Engineer: The target is bacterial D-alanine--poly(phosphoribitol) ligase subunit 2, with this sequence: MTTIHNQIRQYVDDNFLLGARDLQYGNSDSLLDLHILDSTGVLELILFLEQTWGIQVADTEMLPENLDSVDAIAAYVQRKQAIKTAA

The starting nanobody is: QVQLQESGGGLVQPGGSLRLSCAASGFTSSNAEDSWVRQAPGEGREWVSSINLRSGGTYYADSVKGRFTIARDNVKNTLYLLMDSLKSDDTAVYYCARIEISSEGGFSLYWGQGTQVTVSS

Co-folded model of the target and the binder:
Amino acid sequence: MTTIHNQIRQYVDDNFLLGARDLQYGNSDSLLDLHILDSTGVLELILFLEQTWGIQVADTEMLPENLDSVDAIAAYVQRKQAIKTAA
Amino acid sequence: QVQLQESGGGLVQPGGSLRLSCAASGFTSSNAEDSWVRQAPGEGREWVSSINLRSGGTYYADSVKGRFTIARDNVKNTLYLLMDSLKSDDTAVYYCARIEISSEGGFSLYWGQGTQVTVSS
């Protein structure tokens, strides 16, 4: 498990799973389907990603394929970091 | 189509108060959240406060709790941020934002153009 995966899981656990002690999820599970992520927290998540990894999330990139699982978010962050460091 | 426009920014002294407004047009609101986000020069965007349009729940960053109040007028389709006890650290461009989740599971993010708030002695 990478440092990025660990930080994303910690954020999800700390901010979205409050009081959902018995809910277990894998890194590939859909956060929307599990009701862990909804409109209440999406913007907060995006700003956490921008602040933590220094990336910019474009409106056109706000897609479930980028944001709907820990694996998807980690892969998205890694792609954005590669673009940033190549500049 | 979907447009957000902020107003109410200005210059105030430390300890002062301001009310920001964000007028919205063209929205179909069902699963949505309105937010205020601020950005100081040379810094990243900082989330300030949110209100969930369905539940009415309000949320605040620790840096503004007890000083700022978010509210929404559903008849006017207008979002407010009431700012009290302003400090120099509150100086920033303030943006309103809306996140909508569609029936297809997609996210749509809309931003306003920003209104400047300057807190200066």

What is the site like?

Analyst: It is mostly helical. Hydrophobic target residues, including L32, V42, L43, M62 and L67, lie among acidic ones such as D33, D38, E44 and D68. Numbering is sequential along each chain, with no antibody scheme. All structures and binding effects here are computed rather than measured.

Engineer: Call the best design so far the template. The first round makes the mutation N52F in CDR2. How would you characterise the outcome?

Analyst: The starting nanobody has no reliable placement on the target, so N52 has no known partners. Predicted binding is impaired. The aromatic variant cannot be placed reliably either, leaving the cause open.

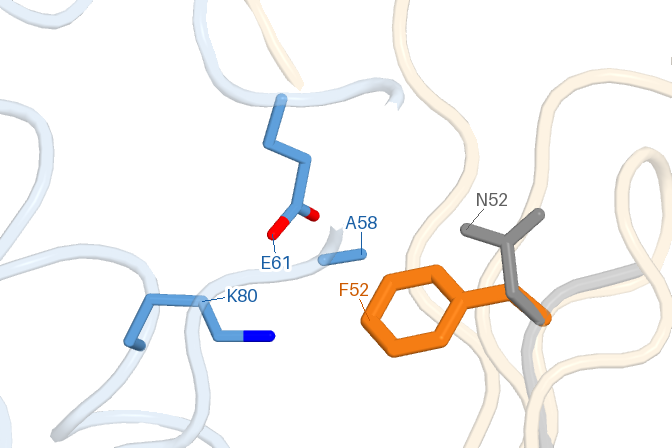
N52F near target A58, E61 and K80, with the old binder laid onto the new pose, the old side chain gray, the new one orange and target residues blue. Throughout, dashed lines are the polar contacts of just the one model drawn; some don't hold up in repeat predictions, and the text doesn't count them.

Engineer: Estimate whether Y59S in CDR2, with G105M and F107E in CDR3, improves, impairs or maintains binding.

Analyst: The original contacts are unknown, and the set is predicted to impair binding. The pose stays uncertain, though trading a phenyl ring for a negative charge may suit this greasy, acidic site poorly.

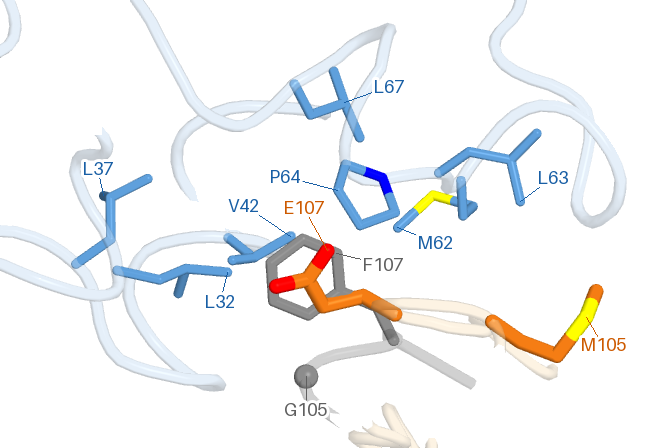
F107E and G105M near target L32, V42, M62 and P64.

Engineer: Is a variant with I99A, F107L and L109M, all in CDR3, worse than the template?

Analyst: Yes, it is predicted to be worse. Neither version has dependable contacts. Shrinking residues 99 and 107 might remove useful hydrophobic surface.

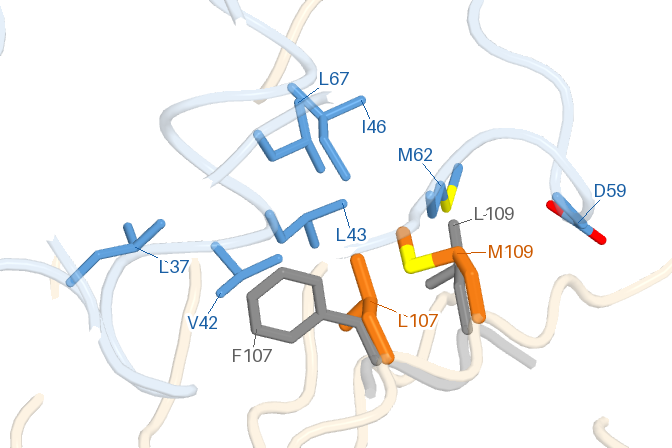
F107L and L109M near target V42, L43, M62 and L67.

Engineer: Does I99Y alone bind more tightly or more loosely?

Analyst: Neither; it is expected to bind about as well. The larger, aromatic side chain leaves the placement unresolved, and the template keeps I99.

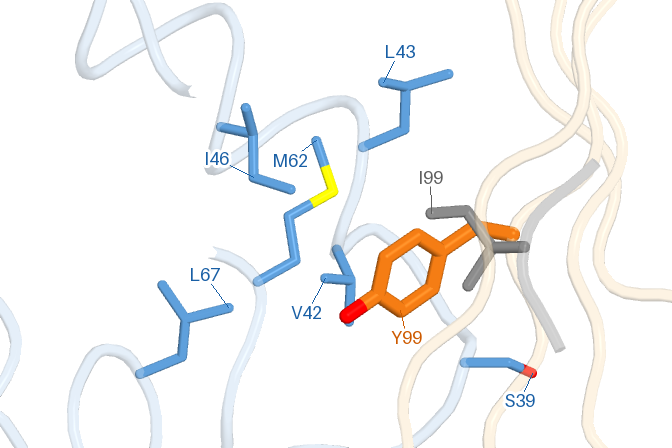
I99Y near target S39, V42, L43 and M62.

Engineer: Give me a brief verdict on A32V and S35M in CDR1, together with I99V.

Analyst: A predicted decline. CDR1 gains hydrophobic bulk while CDR3 loses a little, but no trustworthy pose, before or after, shows which matters.

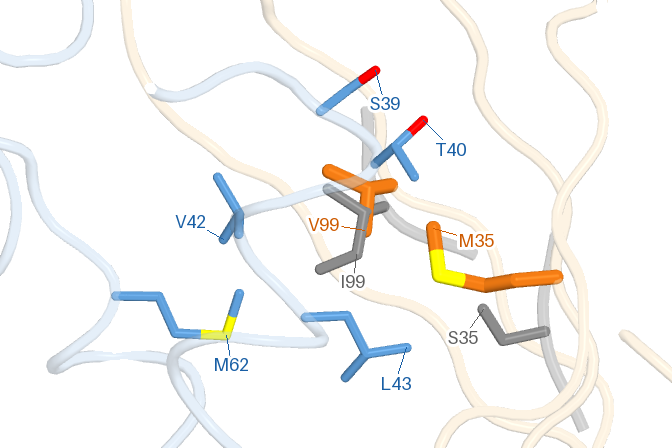
I99V and S35M near target S39, T40, V42 and L43.

Engineer: Do N31S and E33V in CDR1, plus F107Y, cost us anything?

Analyst: Yes, modelled binding weakens. The set shortens a polar side chain, removes a charge and adds a ring hydroxyl. Contacts remain too uncertain to explain the loss, and the start is still the template.

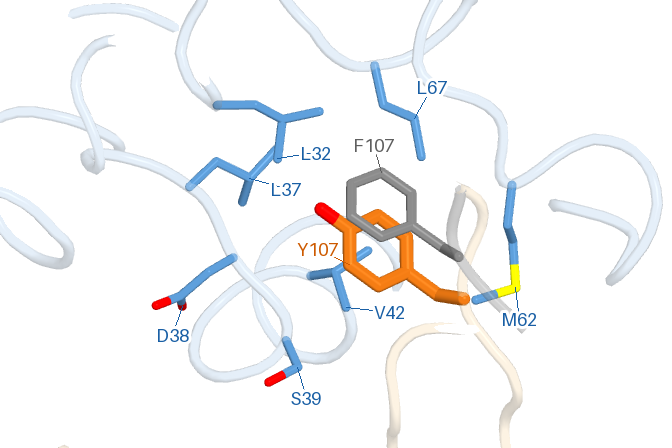
F107Y near target L32, V42, M62 and L67.

Engineer: Characterise I99V by itself, where the isoleucine has no assignable contacts.

Analyst: Predicted binding improves, and this becomes the template. The nanobody now has a credible pose, with its V99 against target V42. Valine keeps isoleucine's branching with one carbon fewer, which may fit more easily. The earlier decline with I99V therefore probably involves A32V, S35M or both.

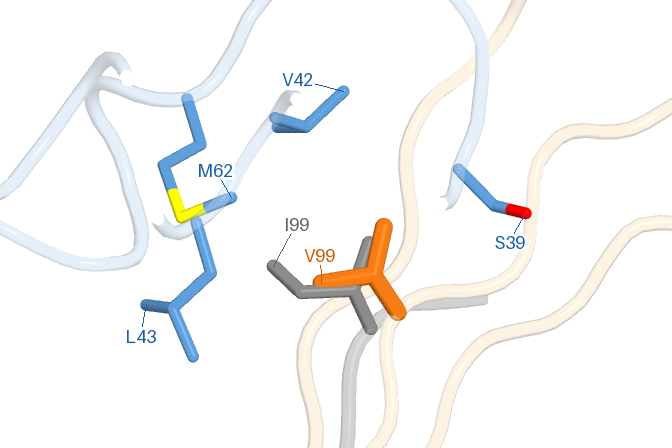
I99V near target S39, V42, L43 and M62.

Engineer: In that template, binder S35 just grazes target L43. What is your estimate for S35W?

Analyst: It is predicted to impair binding severely. The pose becomes unreliable again, plausibly because an indole ring cannot fit where serine sits. S35 stays.

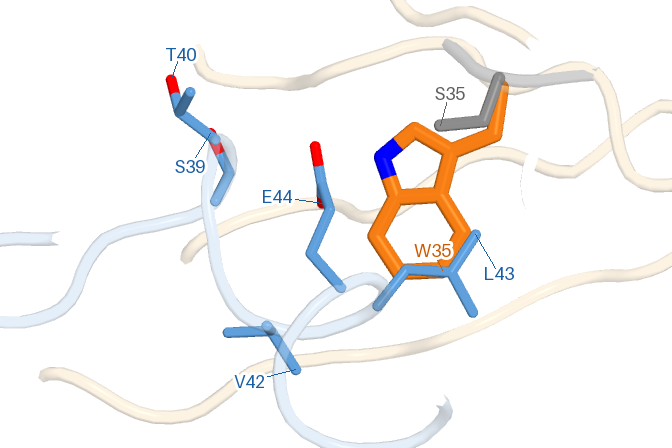
S35W near target T40, L43 and E44, with the variant laid onto the earlier design's pose.

Engineer: This round combines G105K, G106R and F107M. Both glycines brush target P64, and G105 also brushes L32. Binder F107 rests against target L32, V42, M62, L63, P64 and L67. Is the variant worse?

Analyst: No, it is predicted to be better, and all three carry forward. Binder K105 lies along target L32 and P64, hydrogen-bonds to S30 and forms salt bridges with D33 and D68. Binder M107 keeps target L32, V42, M62 and L67, while R106 finds no stable partner. Elsewhere, binder L109 gains packing with target L43, and binder W111 loses its hydrogen bond to target D59.

Lysine offers a hydrocarbon stem for the nonpolar residues and a positive tip for the acids. That is a plausible source of the gain, though this round does not isolate it.

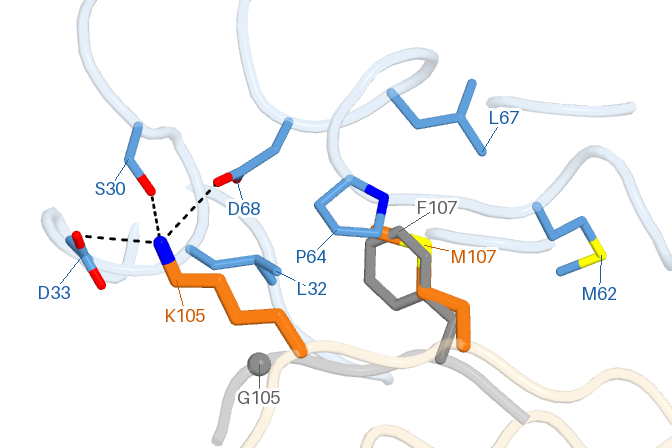
F107M and G105K near target S30, L32, D33, M62, P64 and D68.

Engineer: The binder's own S30, in CDR1, makes no lasting target contact. Is S30I tighter or looser?

Analyst: Neither; computed binding is about the same. Isoleucine also fails to engage the target, which probably explains the indifference. The template keeps serine.

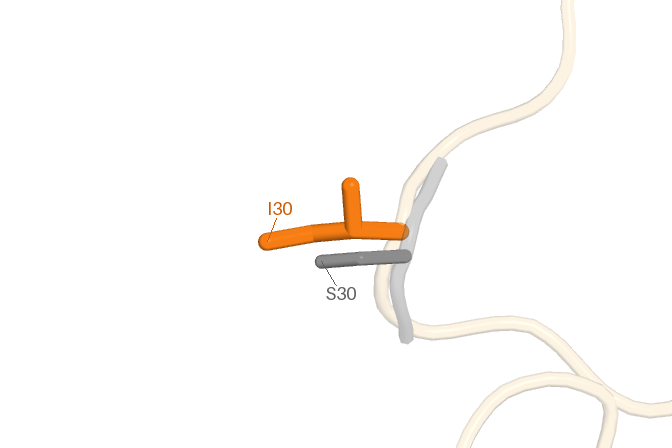
Binder S30I, with no target residue close enough to be drawn.

Engineer: Take S35I, K105S and M107V. Binder S35 skims target L43, K105 pairs with target D33 and D68, and M107 covers the target patch around V42 and M62. Your verdict, briefly?

Analyst: A steep predicted decline, with no dependable pose left. Serine cannot form the salt bridges, valine has less reach than methionine, and isoleucine may crowd position 35. Any of these could contribute.

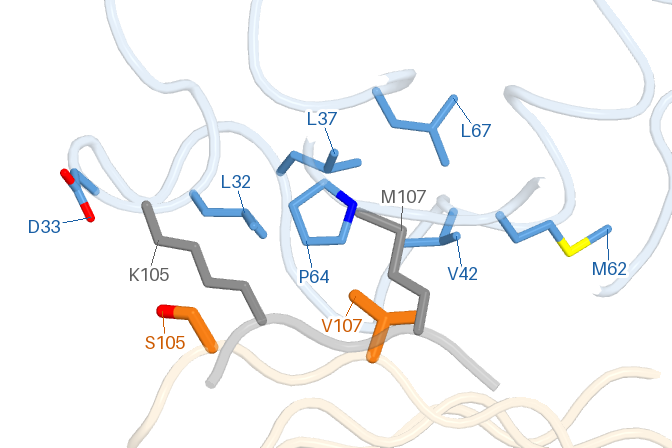
K105S and M107V near target L32, D33, V42 and M62.

Engineer: Binder N52 hydrogen-bonds to target S39 and T40, V99 sits against target S39, V42 and L43, and M107 covers its hydrophobic patch. Is there a cost to N52Q, V99Y and M107I together?

Analyst: Yes, a large predicted loss, and the placement turns uncertain. Tyrosine at 99 earlier only matches isoleucine, whereas valine beats it, so giving up valine is a reasonable suspect. The longer amide at 52 and the branching at 107 may also matter.

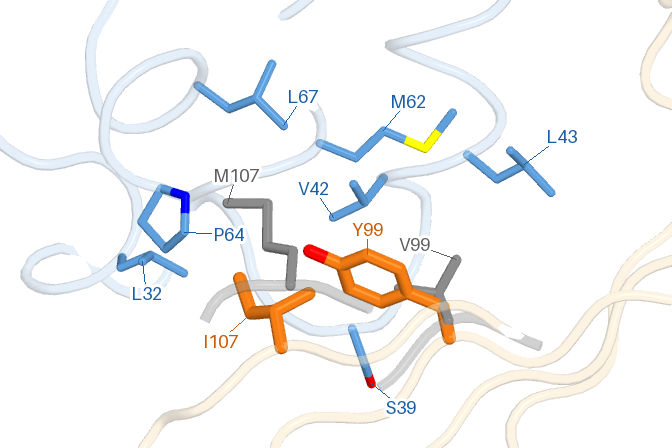
M107I and V99Y near target S39, V42, L43 and M62.

Engineer: Binder E33 touches target S39 and T40, close to the like-charged E44. Binder K105 holds its salt bridges, and L109 meets target L43 and M62. Characterise E33L, K105W and L109W.

Analyst: Predicted binding is greatly impaired, and no new contacts can be trusted. Losing the positive charge and forcing in bulky rings may outweigh any relief from removing the acid. The template is unchanged.

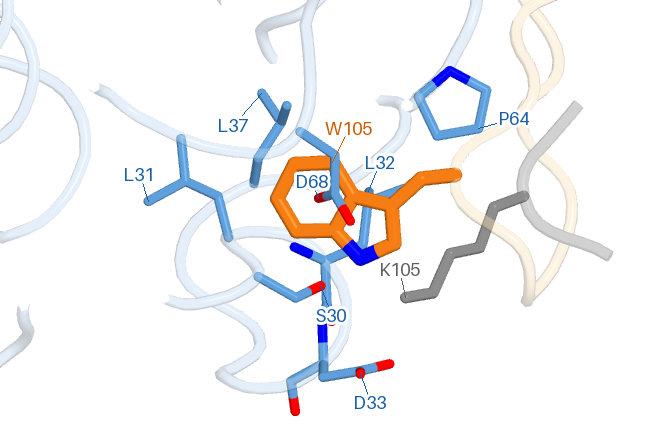
K105W near target L32, D33, P64 and D68, with the variant laid onto the earlier design's pose.

Engineer: Estimate the effect of N52S alone, given the asparagine's hydrogen bonds to target S39 and T40.

Analyst: It is expected to maintain binding. Serine loses those bonds and only just reaches target T40, so they seem to add little, perhaps because water serves those groups about as well. The mutation is not carried forward.

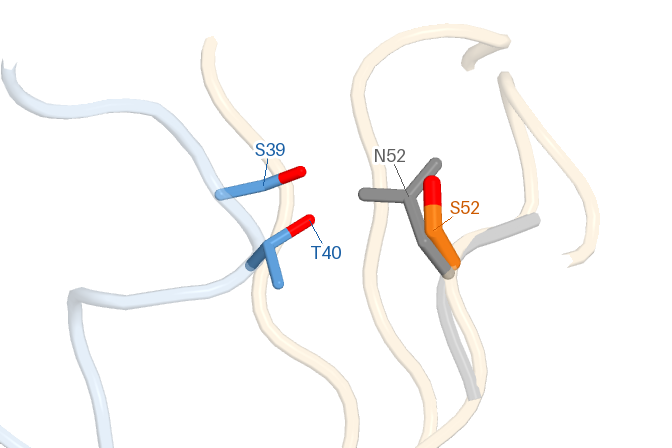
N52S near target S39 and T40.

Engineer: Now E33A, N52E and K105R. Binder E33 still sits near target E44, N52 bonds to target S39 and T40, and K105 reaches target S30, D33 and D68. Is this worse than the template?

Analyst: No, it is predicted to be better and becomes the template. Binder A33 keeps the packing on target S39 and T40 without a charge near E44. Binder E52 leans on target T40 but loses the hydrogen bonds, and binder N31 loses its bond to target S39. Binder R105 retains target L32, P64 and the D33 salt bridge, giving up S30 and D68.

With those polar contacts gone, relief of repulsion at position 33 is an appealing explanation, but E33A is never tested alone.

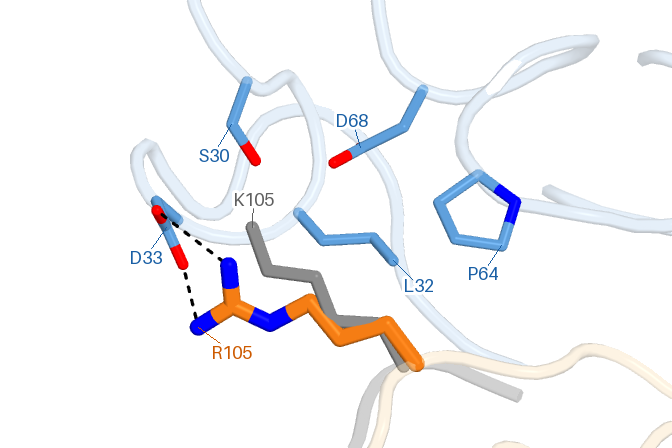
K105R near target S30, L32, D33, P64 and D68.

Engineer: Binder G57 and T58, in CDR2, have no persistent target contacts, while R105 pairs with target D33. Do G57T, T58P and R105K make binding tighter or looser?

Analyst: Tighter, by prediction, and all three are kept. Binder K105 regains the hydrogen bond to target S30 and the salt bridge with D68. T57 and P58 have no steady partners, but nearby binder S50 now meets target T40, while binder E52 leaves T40 and lies near target D38, another acid. The gain may reflect lysine's fit, a stiffer CDR2, or both.

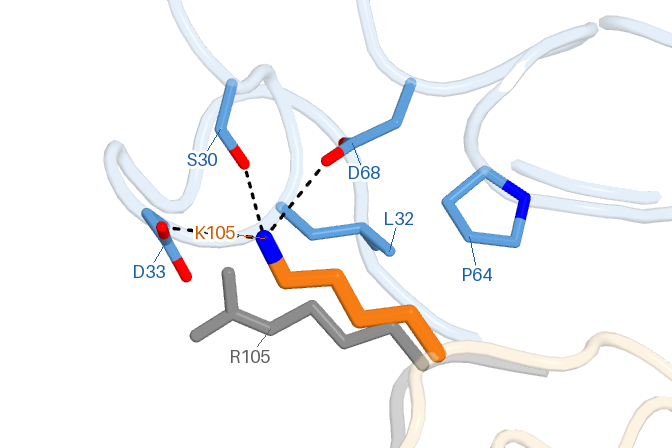
R105K near target S30, L32, D33, P64 and D68.

Engineer: Which design is best overall?

Analyst: That one, carrying E33A, N52E, G57T, T58P, I99V, G105K, G106R and F107M. It is predicted to bind far better than the start, with moderate confidence in the modelled interface. Its sequence is: QVQLQESGGGLVQPGGSLRLSCAASGFTSSNAADSWVRQAPGEGREWVSSIELRSGTPYYADSVKGRFTIARDNVKNTLYLLMDSLKSDDTAVYYCARVEISSEKRMSLYWGQGTQVTVSS

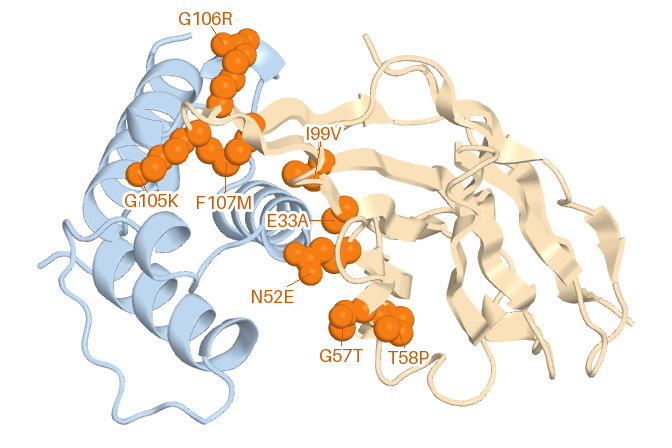
The whole final complex, with the target pale blue, the binder pale orange and side chains that differ from the start as orange spheres.

Engineer: What does this target want from a binder?

Analyst: The predictions favor a CDR3 that covers the hydrophobic patch with aliphatic side chains. Compact V99, the only improvement isolated by a single mutation, fits against target S39, V42 and L43. Flexible M107 contacts target V42, M62, L63 and L67, and its backbone hydrogen-bonds to that of M62. Binder I101, L109 and W111 extend the packing, and R106 now touches target L63. At the patch's acidic edge, the favored residue is lysine at binder 105, reaching both target D33 and D68.

Outside CDR3, the favored design puts small, neutral A33 against target S39 and T40, with binder S50 and Y59 also on T40. Framework W47 rests on target E44, and framework R45 forms a salt bridge with target E50, though neither is varied. Hydrogen bonds from binder 52 appear dispensable, and its glutamate is not shown to help.

The predictions argue most directly against bulk at binder 35. Less certainly, since the evidence comes from combined mutations, they discourage replacing V99 with a ring, removing the positive charge at 105, putting an acid or a beta-branched residue at 107, placing tryptophan at 109, and leaving an acid at 33 beside target E44.